The target is the gamma-soluble NSF attachment protein from Poaceae, the grasses.

Target sequence: VPCVQAYLSAIIIYLYAHDFQQAQKCYNDCSEVQGFLSSDQNRCAMKLLSAYEEGDAEEIKRAAQSSAINHLDHVVIRLARKLPTGDLQAIKKDVGGDDGDSLDEDDLT

Starting nanobody binder, numbered sequentially: DVQLVESGGGLVQAGGSLRVSCAASGRTSGTLLMGWFRQAPGKEREFVAAIGLLLGRTYYADSVKGRFTISRDSAKNTVYLQMNSLKPEDTAVYYCAATDGVKRLPPSSEEIYDYWGQGTQVTVSS

Here is the predicted structure of the unmutated complex.
Amino acid sequence: VPCVQAYLSAIIIYLYAHDFQQAQKCYNDCSEVQGFLSSDQNRCAMKLLSAYEEGDAEEIKRAAQSSAINHLDHVVIRLARKLPTGDLQAIKKDVGGDDGDSLDEDDLT
Amino acid sequence: DVQLVESGGGLVQAGGSLRVSCAASGRTSGTLLMGWFRQAPGKEREFVAAIGLLLGRTYYADSVKGRFTISRDSAKNTVYLQMNSLKPEDTAVYYCAATDGVKRLPPSSEEIYDYWGQGTQVTVSS
């Protein structure tokens, strides 16, 4: 039976790489493992994925600091702290001094 | 660079059903939401439905709730809109749209969608 920590680690790696398709696929694959569905790792993965789907940058940061992540390999913990949260220029600026109108407010990272 | 291609539009009688499809190709790994908008002649484009690609959450305009169902096939990067109990007022060009990256505005907001298809005509006759 795959380790539930390995599934959470893989999801974090895919989110870091901006590969949301693989993150979703990984989550679906691990949902067939009975221990994962009831685990703290699943709850953390759900919070991360939900925060990304809703565009909630503060919840991404909160979920990335959950205790389930602190039990992962140190490299993965570092990646979780660096998870992309979209454009940190949170509000689209209406000052058009450049080609800024070609950018969504969430695509600047 | 995501390309969206709609298909499945056509003519259908009121009360009938129709399924439109949107196939996404190109660099789709960053897409978190896909959705459908429609524009009837002389009207502004309006939100119809959207689906989140991480958890599969669905969102619907009030005018279509209970009649339309959005779904996806992640293996083929394809989103479907099953339209049942069609009414003449559903007649419109239906556009597929997709996001790139994390978005803050609601799924009904046109501004969050980075890529758009050319549209497919749906005509509901009485």
């Amino acid at each position: 039976v795959p380790c539930v920590q390995a599934y959470l680690s893989a999801i974090i790696i895919y989110l870091y790489a901006h590969d949301f398709q693989q993150a979703q696929k990984c989550y679906n694959d691990c949902s067939e493992v009975q221990g994962f569905l009831s685990s703290d790792q699943n709850r953390c993965a759900m919070k991360l994925l939900s925060a990304y789907e809703e565009g909630d940058a503060e919840e991404i940061k909160r979920a990335a600091q959950s205790s389930a992540i602190n039990h992962l390999d140190h490299v993965v913990i570092r990646l979780a702290r660096k998870l992309p949260t979209g454009d940190l220029q949170a509000i689209k600026k209406d000052v058009g001094g450049d080609d800024g109108d070609s950018l969504d407010e969430d695509d600047l990272t | 660079d995501v390309q969206l291609v709609e298909s499945g539009g056509g003519l259908v009688q009121a009360g009938g059903s129709l399924r439109v499809s949107c196939a996404a190709s190109g660099r789709t790994s960053g897409t978190l939401l896909m959705g459908w908008f429609r524009q009837a002649p002389g009207k502004e484009r309006e939100f119809v439905a959207a689906i989140g690609l991480l958890l599969g959450r669905t969102y619907y305009a009030d005018s279509v709730k209970g009649r339309f169902t959005i779904s996806r096939d992640s293996a083929k990067n394809t989103v479907y809109l099953q339209m049942n109990s069609l009414k003449p007022e559903d007649t419109a060009v239906y556009y597929c749209a997709a996001t790139d990256g994390v978005k803050r505005l609601p799924p009904s907001s046109e501004e969050i969608y980075d890529y758009w298809g050319q549209g497919t005509q749906v005509t509901v006759s009485s």

All structures and mutation effects here are inferred from computer predictions, not measured.

## Variant 1: L54I

Problem: L54I: keep or toss, for predicted binding?

Solution: Toss; predicted binding worsens. The binder's L54, in CDR2, rests against target F20, Q24, L49 and Y52, a largely hydrophobic patch. With isoleucine, the binder has no reliable placement. Both side chains are equally greasy, but isoleucine branches nearer the backbone, so shape probably matters here.

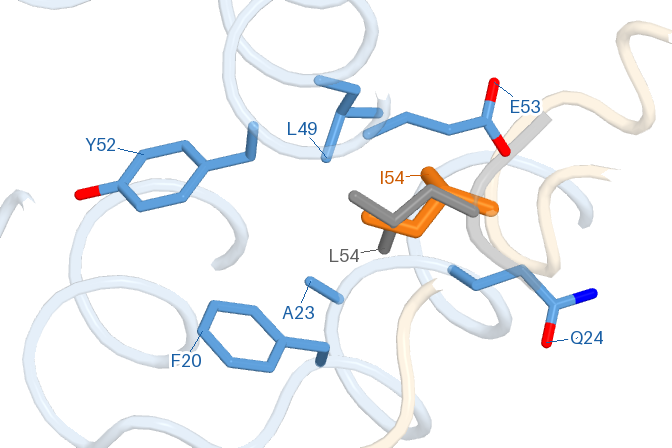
L54I near target F20, Q24, L49 and Y52, with the old side chain gray, the new one orange and target residues blue. Throughout, dashed lines are the polar contacts of just the one model drawn; the text follows the consensus of the predictions, so the two can differ.

## Variant 2: I112V

Problem: Is I112V predicted to outbind the incumbent, the best design so far?

Solution: No, they perform about alike. Neither side chain at this CDR3 position makes lasting contact with the target, which may explain the indifference. I112 stays.

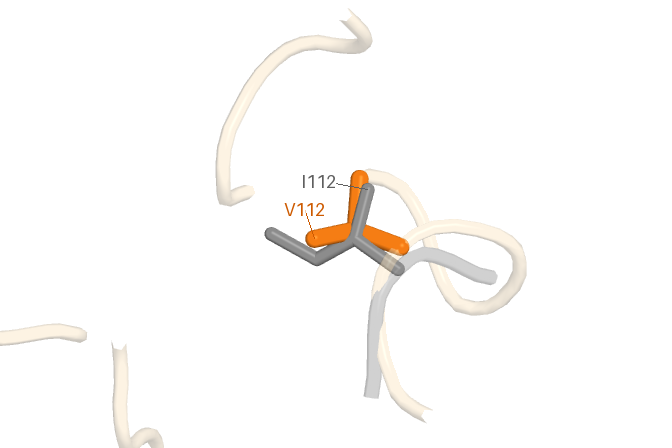
I112V, with no target residue close enough to draw.

## Variant 3: L54R

Problem: Could you kindly tell me whether L54R improves predicted affinity?

Solution: No, it drops sharply. Leucine's fit against target F20, L49 and Y52 gives way to an uncertain pose. A long, charged arginine probably suits this nonpolar patch even less than isoleucine does. L54 stays.

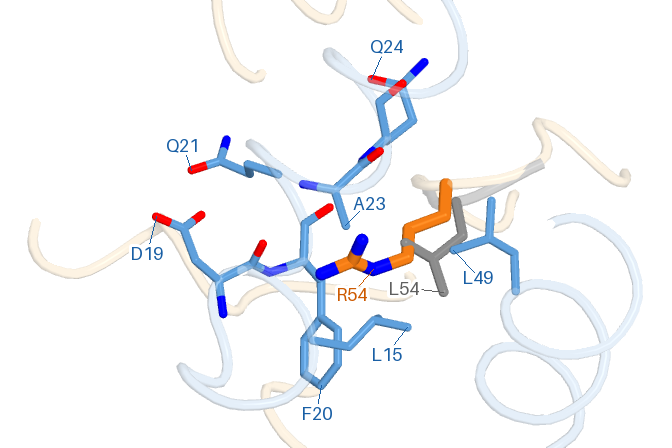
L54R laid onto the earlier pose, near target F20, Q24 and L49.

## Variant 4: D100E

Problem: Say whether D100E raises predicted binding.

Solution: It doesn't; binding is essentially flat. Neither acid at this CDR3 position engages the target steadily. Binder L54 loses its packing on target Y52, and binder R57 its packing on target E53, without evident cost. D100 stays.

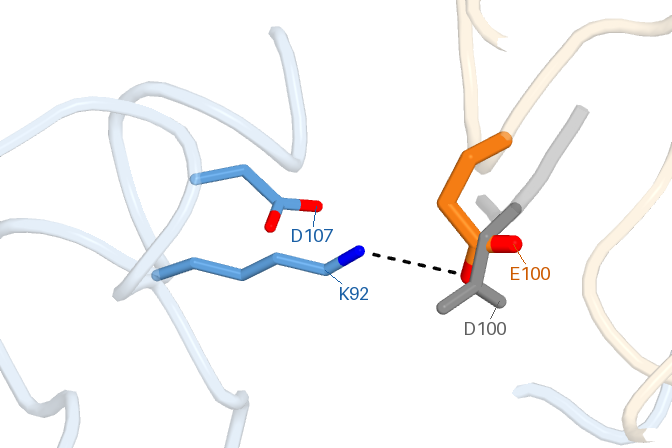
D100E near target K92 and D107.

## Variant 5: L53P

Problem: If L53P were made, would predicted binding suffer?

Solution: Yes, badly. Binder L53 only grazes target Q24 and E53, yet the proline variant has no dependable pose. Proline restricts the backbone and removes an amide hydrogen, so it may distort CDR2 right beside the important L54. L53 stays.

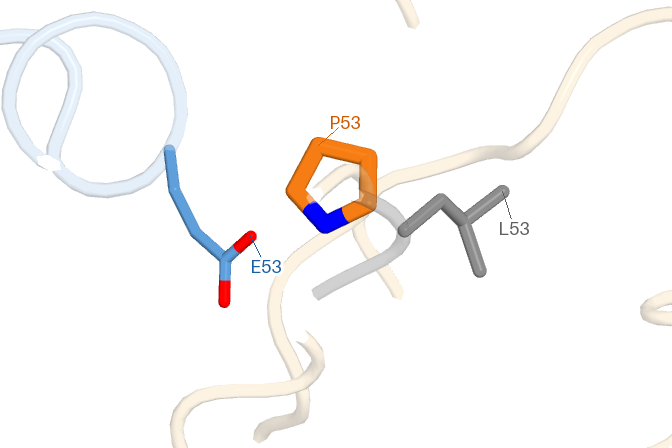
L53P near target E53.

## Variant 6: G101P

Problem: G101P: keep or toss, going by modelled binding?

Solution: Toss; modelled binding worsens. Glycine in CDR3 brushes target F20, whereas proline holds no lasting contact, and binder S29 stops packing on target D19. Stiffening the loop may disturb how the neighbouring CDR1 sits.

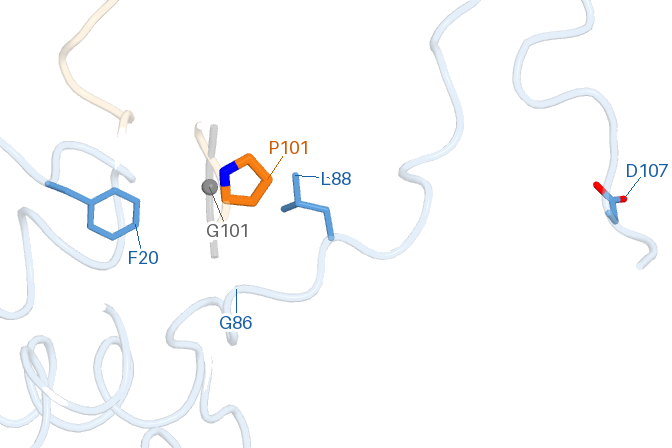
G101P near target F20, G86 and L88.

## Variant 7: R57K/R104K

Problem: Does R57K/R104K outperform the incumbent in predicted binding?

Solution: Yes, and it becomes the incumbent. In CDR2, R57 hydrogen-bonds to target S50, packs on target E53 and forms a salt bridge with target E54; lysine keeps only the bridge. In CDR3, position 104 trades glancing contact with target G55, A90 and I91 for equally light contact with target E54 and G55. Binder L54 also leaves target Y52. These contacts do not explain the gain, and neither mutation can be credited alone.

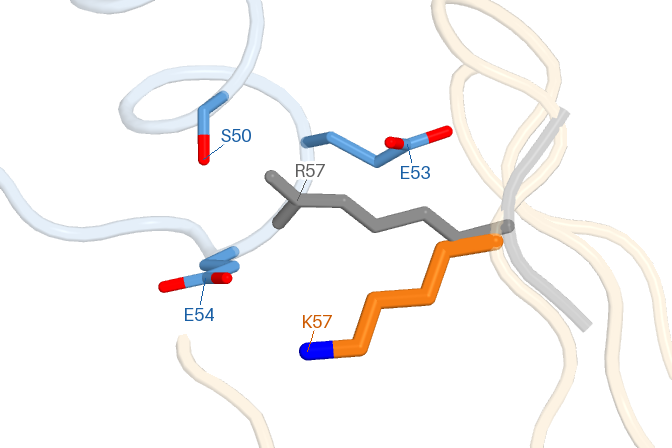
R57K near target S50, E53 and E54.

## Variant 8: L32R

Problem: I'd be obliged to learn whether L32R improves computed affinity.

Solution: Yes, it improves, and R32 joins the incumbent. Leucine in CDR1 packs only on target F20. Arginine retains that contact, lies against target E53 and hydrogen-bonds to its backbone. Its long stem and polar tip plausibly suit a site where an aromatic ring neighbours an exposed carbonyl.

Elsewhere, binder L54 regains target Y52 but leaves Q24. Binder K104 gains a backbone hydrogen bond with target G55 and packing on target D56, while binder T28 loses its hydrogen bond to target Q21.

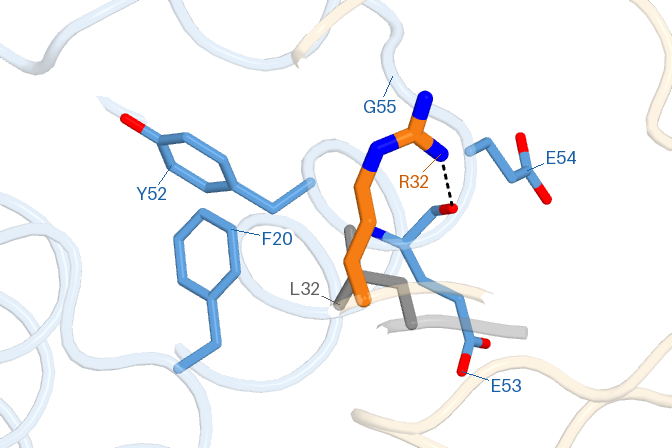
L32R near target F20, Y52, E53 and G55.

## Variant 9: L55I/G101I

Problem: Say whether L55I/G101I raises modelled binding.

Solution: It doesn't; binding barely moves. Binder L55, in CDR2, lies against target Y27, L49 and S50, with a backbone hydrogen bond to target E53. Isoleucine keeps that bond and packs on target M46, L49, S50 and E53, apparently a comparable fit. Binder I101 merely skims target G86 and D87, where glycine has no lasting contact. Neither mutation is kept.

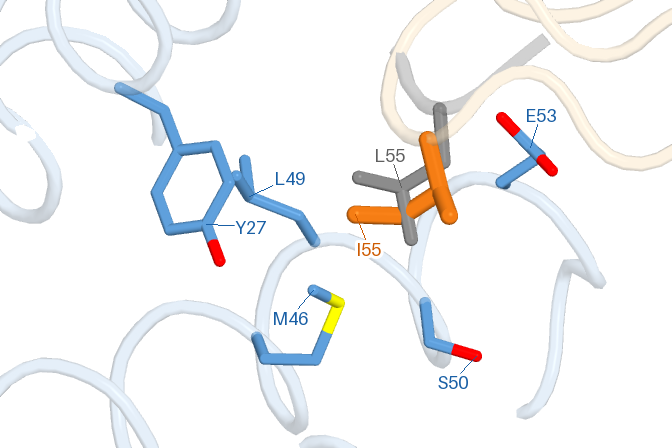
L55I near target Y27, M46, L49, S50 and E53.

## Variant 10: G56R/G101R

Problem: Would G56R/G101R hurt predicted binding?

Solution: Yes, it would, so both glycines stay. Binder G56, in CDR2, makes a backbone hydrogen bond to target E53; arginine loses it and only grazes target Q24 and E53. Position 101 remains disengaged. Binder L55 gains target M46, but R32 stops packing on target E53 and K57 loses its salt bridge with target E54. The turn may need glycine's flexibility at 56, although the pair leaves the blame uncertain.

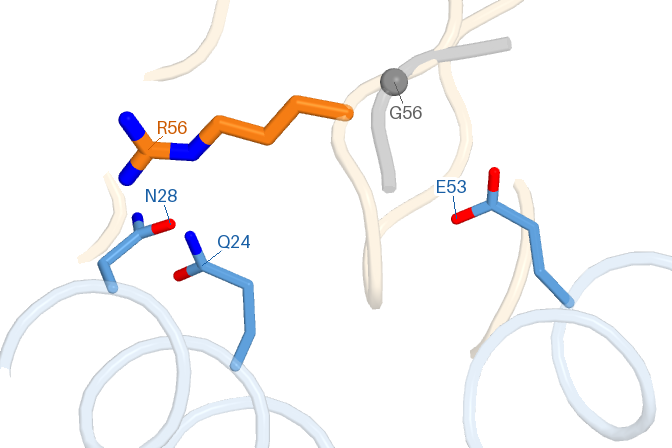
G56R near target Q24, N28 and E53.

## Variant 11: Y59L

Problem: Y59L: keep or toss, by computed binding?

Solution: Either; computed binding is about unchanged, so Y59 stays. This CDR2 tyrosine just brushes target E54, and leucine makes no steady contact, so little seems at stake. Binder R27 comes near the like-charged target K92 without apparent penalty.

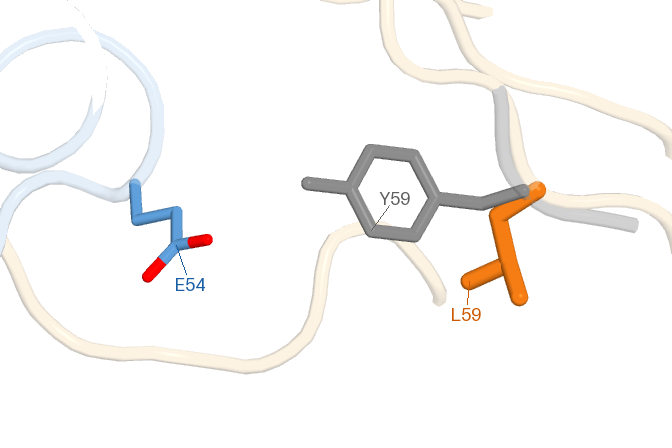
Y59L near target E54.

## Variant 12: S29D/L55F

Problem: Is S29D/L55F expected to bind better than the incumbent?

Solution: No, far worse, and it is discarded. Binder S29, in CDR1, makes backbone hydrogen bonds with target F20 and Q21, while L55 nestles against target Y27, L49 and S50. The variant has no trustworthy pose. Aspartate might be repelled by nearby target D19, or phenylalanine might be too bulky; the effects cannot be separated.

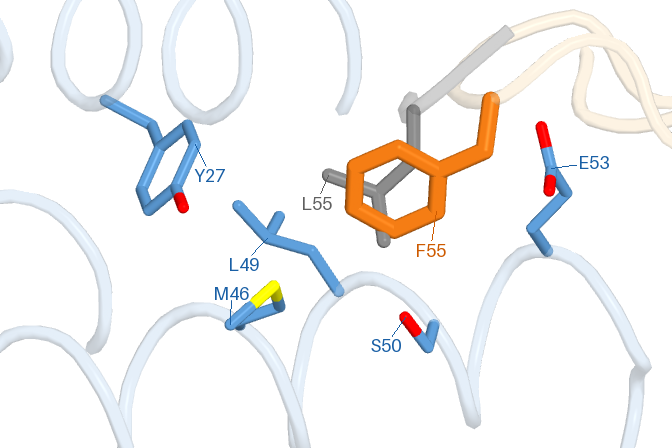
L55F near target Y27, M46, L49, S50 and E53.

## Variant 13: Y115Q

Problem: Would you please tell me whether Y115Q improves predicted affinity?

Solution: No, it is steady. Neither residue at this CDR3 position maintains target contact, so the aromatic ring seems to add little. Binder R27 again approaches target K92 with no clear cost. Y115 stays.

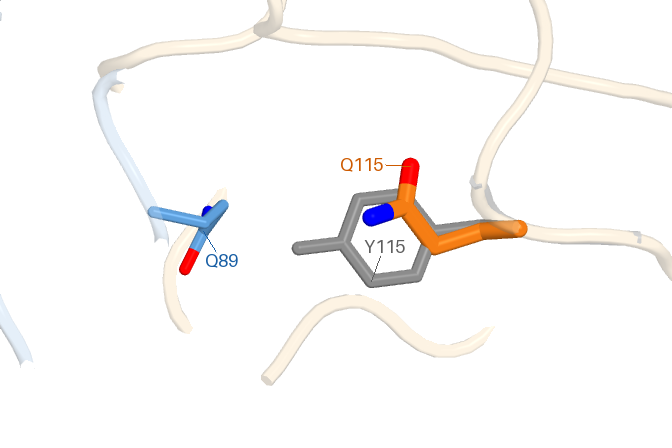
Y115Q near target Q89.

## Variant 14: L53Y/L55E

Problem: Say whether L53Y/L55E raises computed binding.

Solution: It doesn't; it lowers it greatly. Both CDR2 leucines now hydrogen-bond to target E53 through their backbones, and L55 also covers target Y27, L49 and S50. The variant cannot be placed with confidence. Glutamate would bring negative charge to a partly greasy surface beside target E53 and E54, and tyrosine may crowd the loop. Either could be responsible, and both leucines stay.

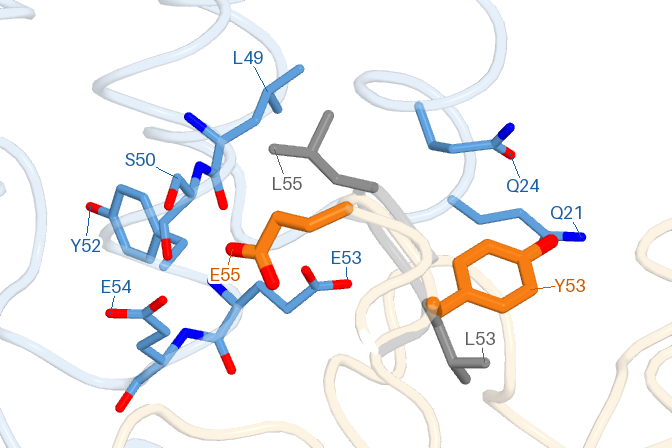
L53Y/L55E laid onto the earlier pose, near target Q24, L49, S50, E53 and E54.

## Variant 15: G30S/V102L

Problem: If G30S/V102L were made, would modelled binding suffer?

Solution: No, it would actually improve, and both mutations enter the incumbent. In CDR1, G30 only skims target H18 and F20, whereas serine hydrogen-bonds to the backbone of H18. In CDR3, V102 packs on target Y52, G55 and T85; the longer leucine keeps Y52 and G55 and reaches I60 and P84 instead of T85.

Binder R32 also gains packing on target G55, while K57 loses its salt bridge with target E54. The new hydrogen bond and the fuller hydrophobic fit may each help, but their shares are unknown.

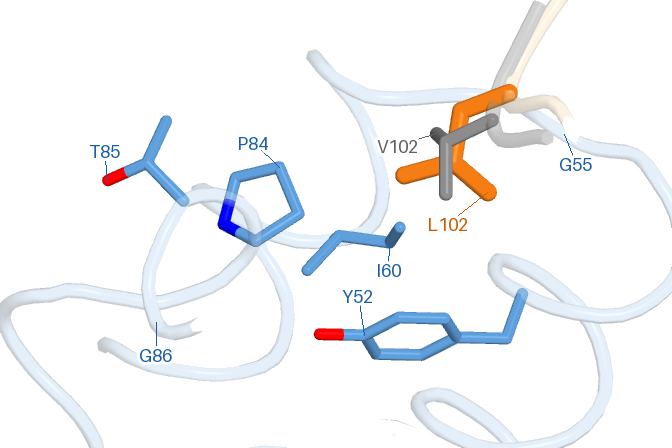
V102L near target Y52, G55, I60, P84 and T85.

## Variant 16: G52W/K57Q

Problem: G52W/K57Q: keep or toss, for expected binding?

Solution: Toss; expected binding worsens severely. In CDR2, G52 lightly touches target E53, and K57 target E53 and E54. With both replaced, no reliable pose emerges. There may be no room for tryptophan, and glutamine removes a positive charge beside two acids. Neither explanation is tested alone.

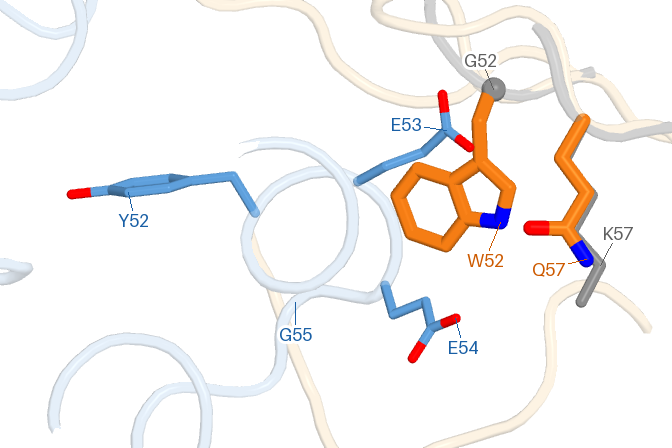
G52W/K57Q laid onto the earlier pose, near target Y52, E53, E54 and G55.

## Variant 17: S29N/S30F

Problem: Does S29N/S30F outperform the incumbent at modelled binding?

Solution: No, it underperforms, so both serines stay. Like S29, asparagine packs on target D19 and shares a backbone hydrogen bond with target F20, but it loses the one with Q21. Phenylalanine leans on target H18 but lacks the hydroxyl to bond to its backbone. Binder L102 shifts from target P84 to T85. The added packing apparently fails to repay the lost hydrogen bonds.

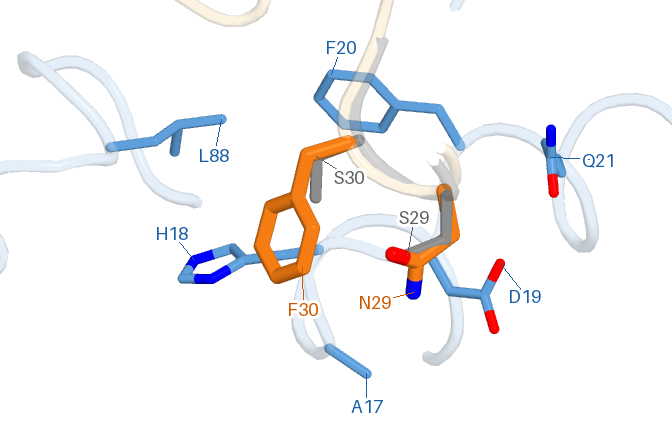
S29N/S30F near target H18, D19, F20 and Q21.

## Variant 18: S29H/L55Y

Problem: I'd be grateful to know whether S29H/L55Y improves predicted affinity.

Solution: No, it falls steeply, and the incumbent stands. Binder S29 fits against target D19, F20 and Q21, and L55 against target Y27, L49 and S50. With rings at both positions, the pose becomes uncertain. Crowding at either site is plausible, echoing S29D/L55F.

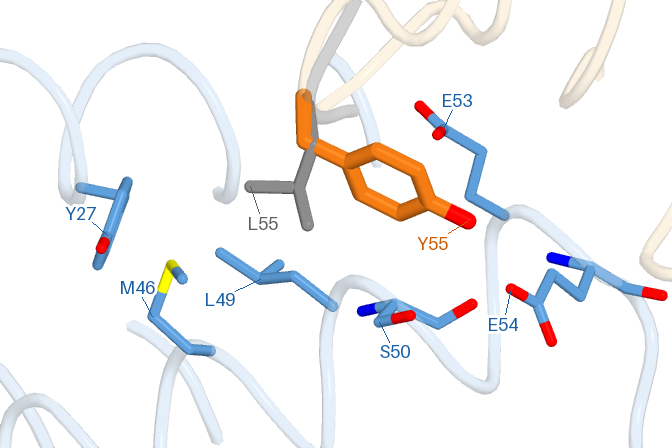
L55Y laid onto the earlier pose, near target Y27, M46, L49, S50 and E53.

## What the target wants

The best design carries G30S/L32R/R57K/V102L/R104K. It has a confidently modelled interface and is predicted to bind far better than the starting nanobody.

Final sequence: DVQLVESGGGLVQAGGSLRVSCAASGRTSSTRLMGWFRQAPGKEREFVAAIGLLLGKTYYADSVKGRFTISRDSAKNTVYLQMNSLKPEDTAVYYCAATDGLKKLPPSSEEIYDYWGQGTQVTVSS

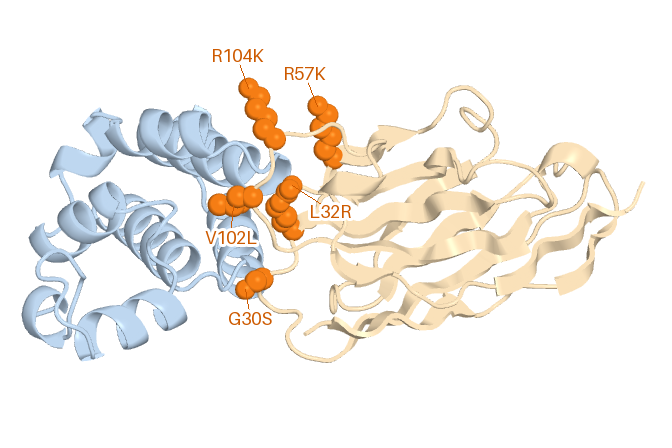
The final complex, with the target pale blue, the binder pale orange and side chains that differ from the start as orange spheres.

The predictions favor medium-sized aliphatic side chains on the target's hydrophobic patches. Binder L54 covers target F20, L49 and Y52, and even isoleucine is a poorer substitute. Binder L55 covers target Y27, L49 and S50, where isoleucine appears tolerable. Binder L102 reaches target Y52, G55, I60 and P84.

They also favor hydrogen bonds around these patches. Target E53 is the hub, bonded by the binder's backbone from L53 through G56 and by R32, which also packs on target F20. Small polar residues suit the target's H18 to Q21 stretch: binder S30 bonds to H18, S29 to F20 and Q21, and T28 and framework N77 to Q21. At the edge, binder K104 forms a salt bridge with target D56.

The predictions argue against arginine at binder position 54 and proline at 53 or 101. Less certainly, because these come only in pairs, they disfavor aromatic or acidic residues at 55, larger residues at 29, 30 or 53, and replacing glycine at 52 or 56. The substitutions tried at 59, 100, 112 and 115 make little predicted difference.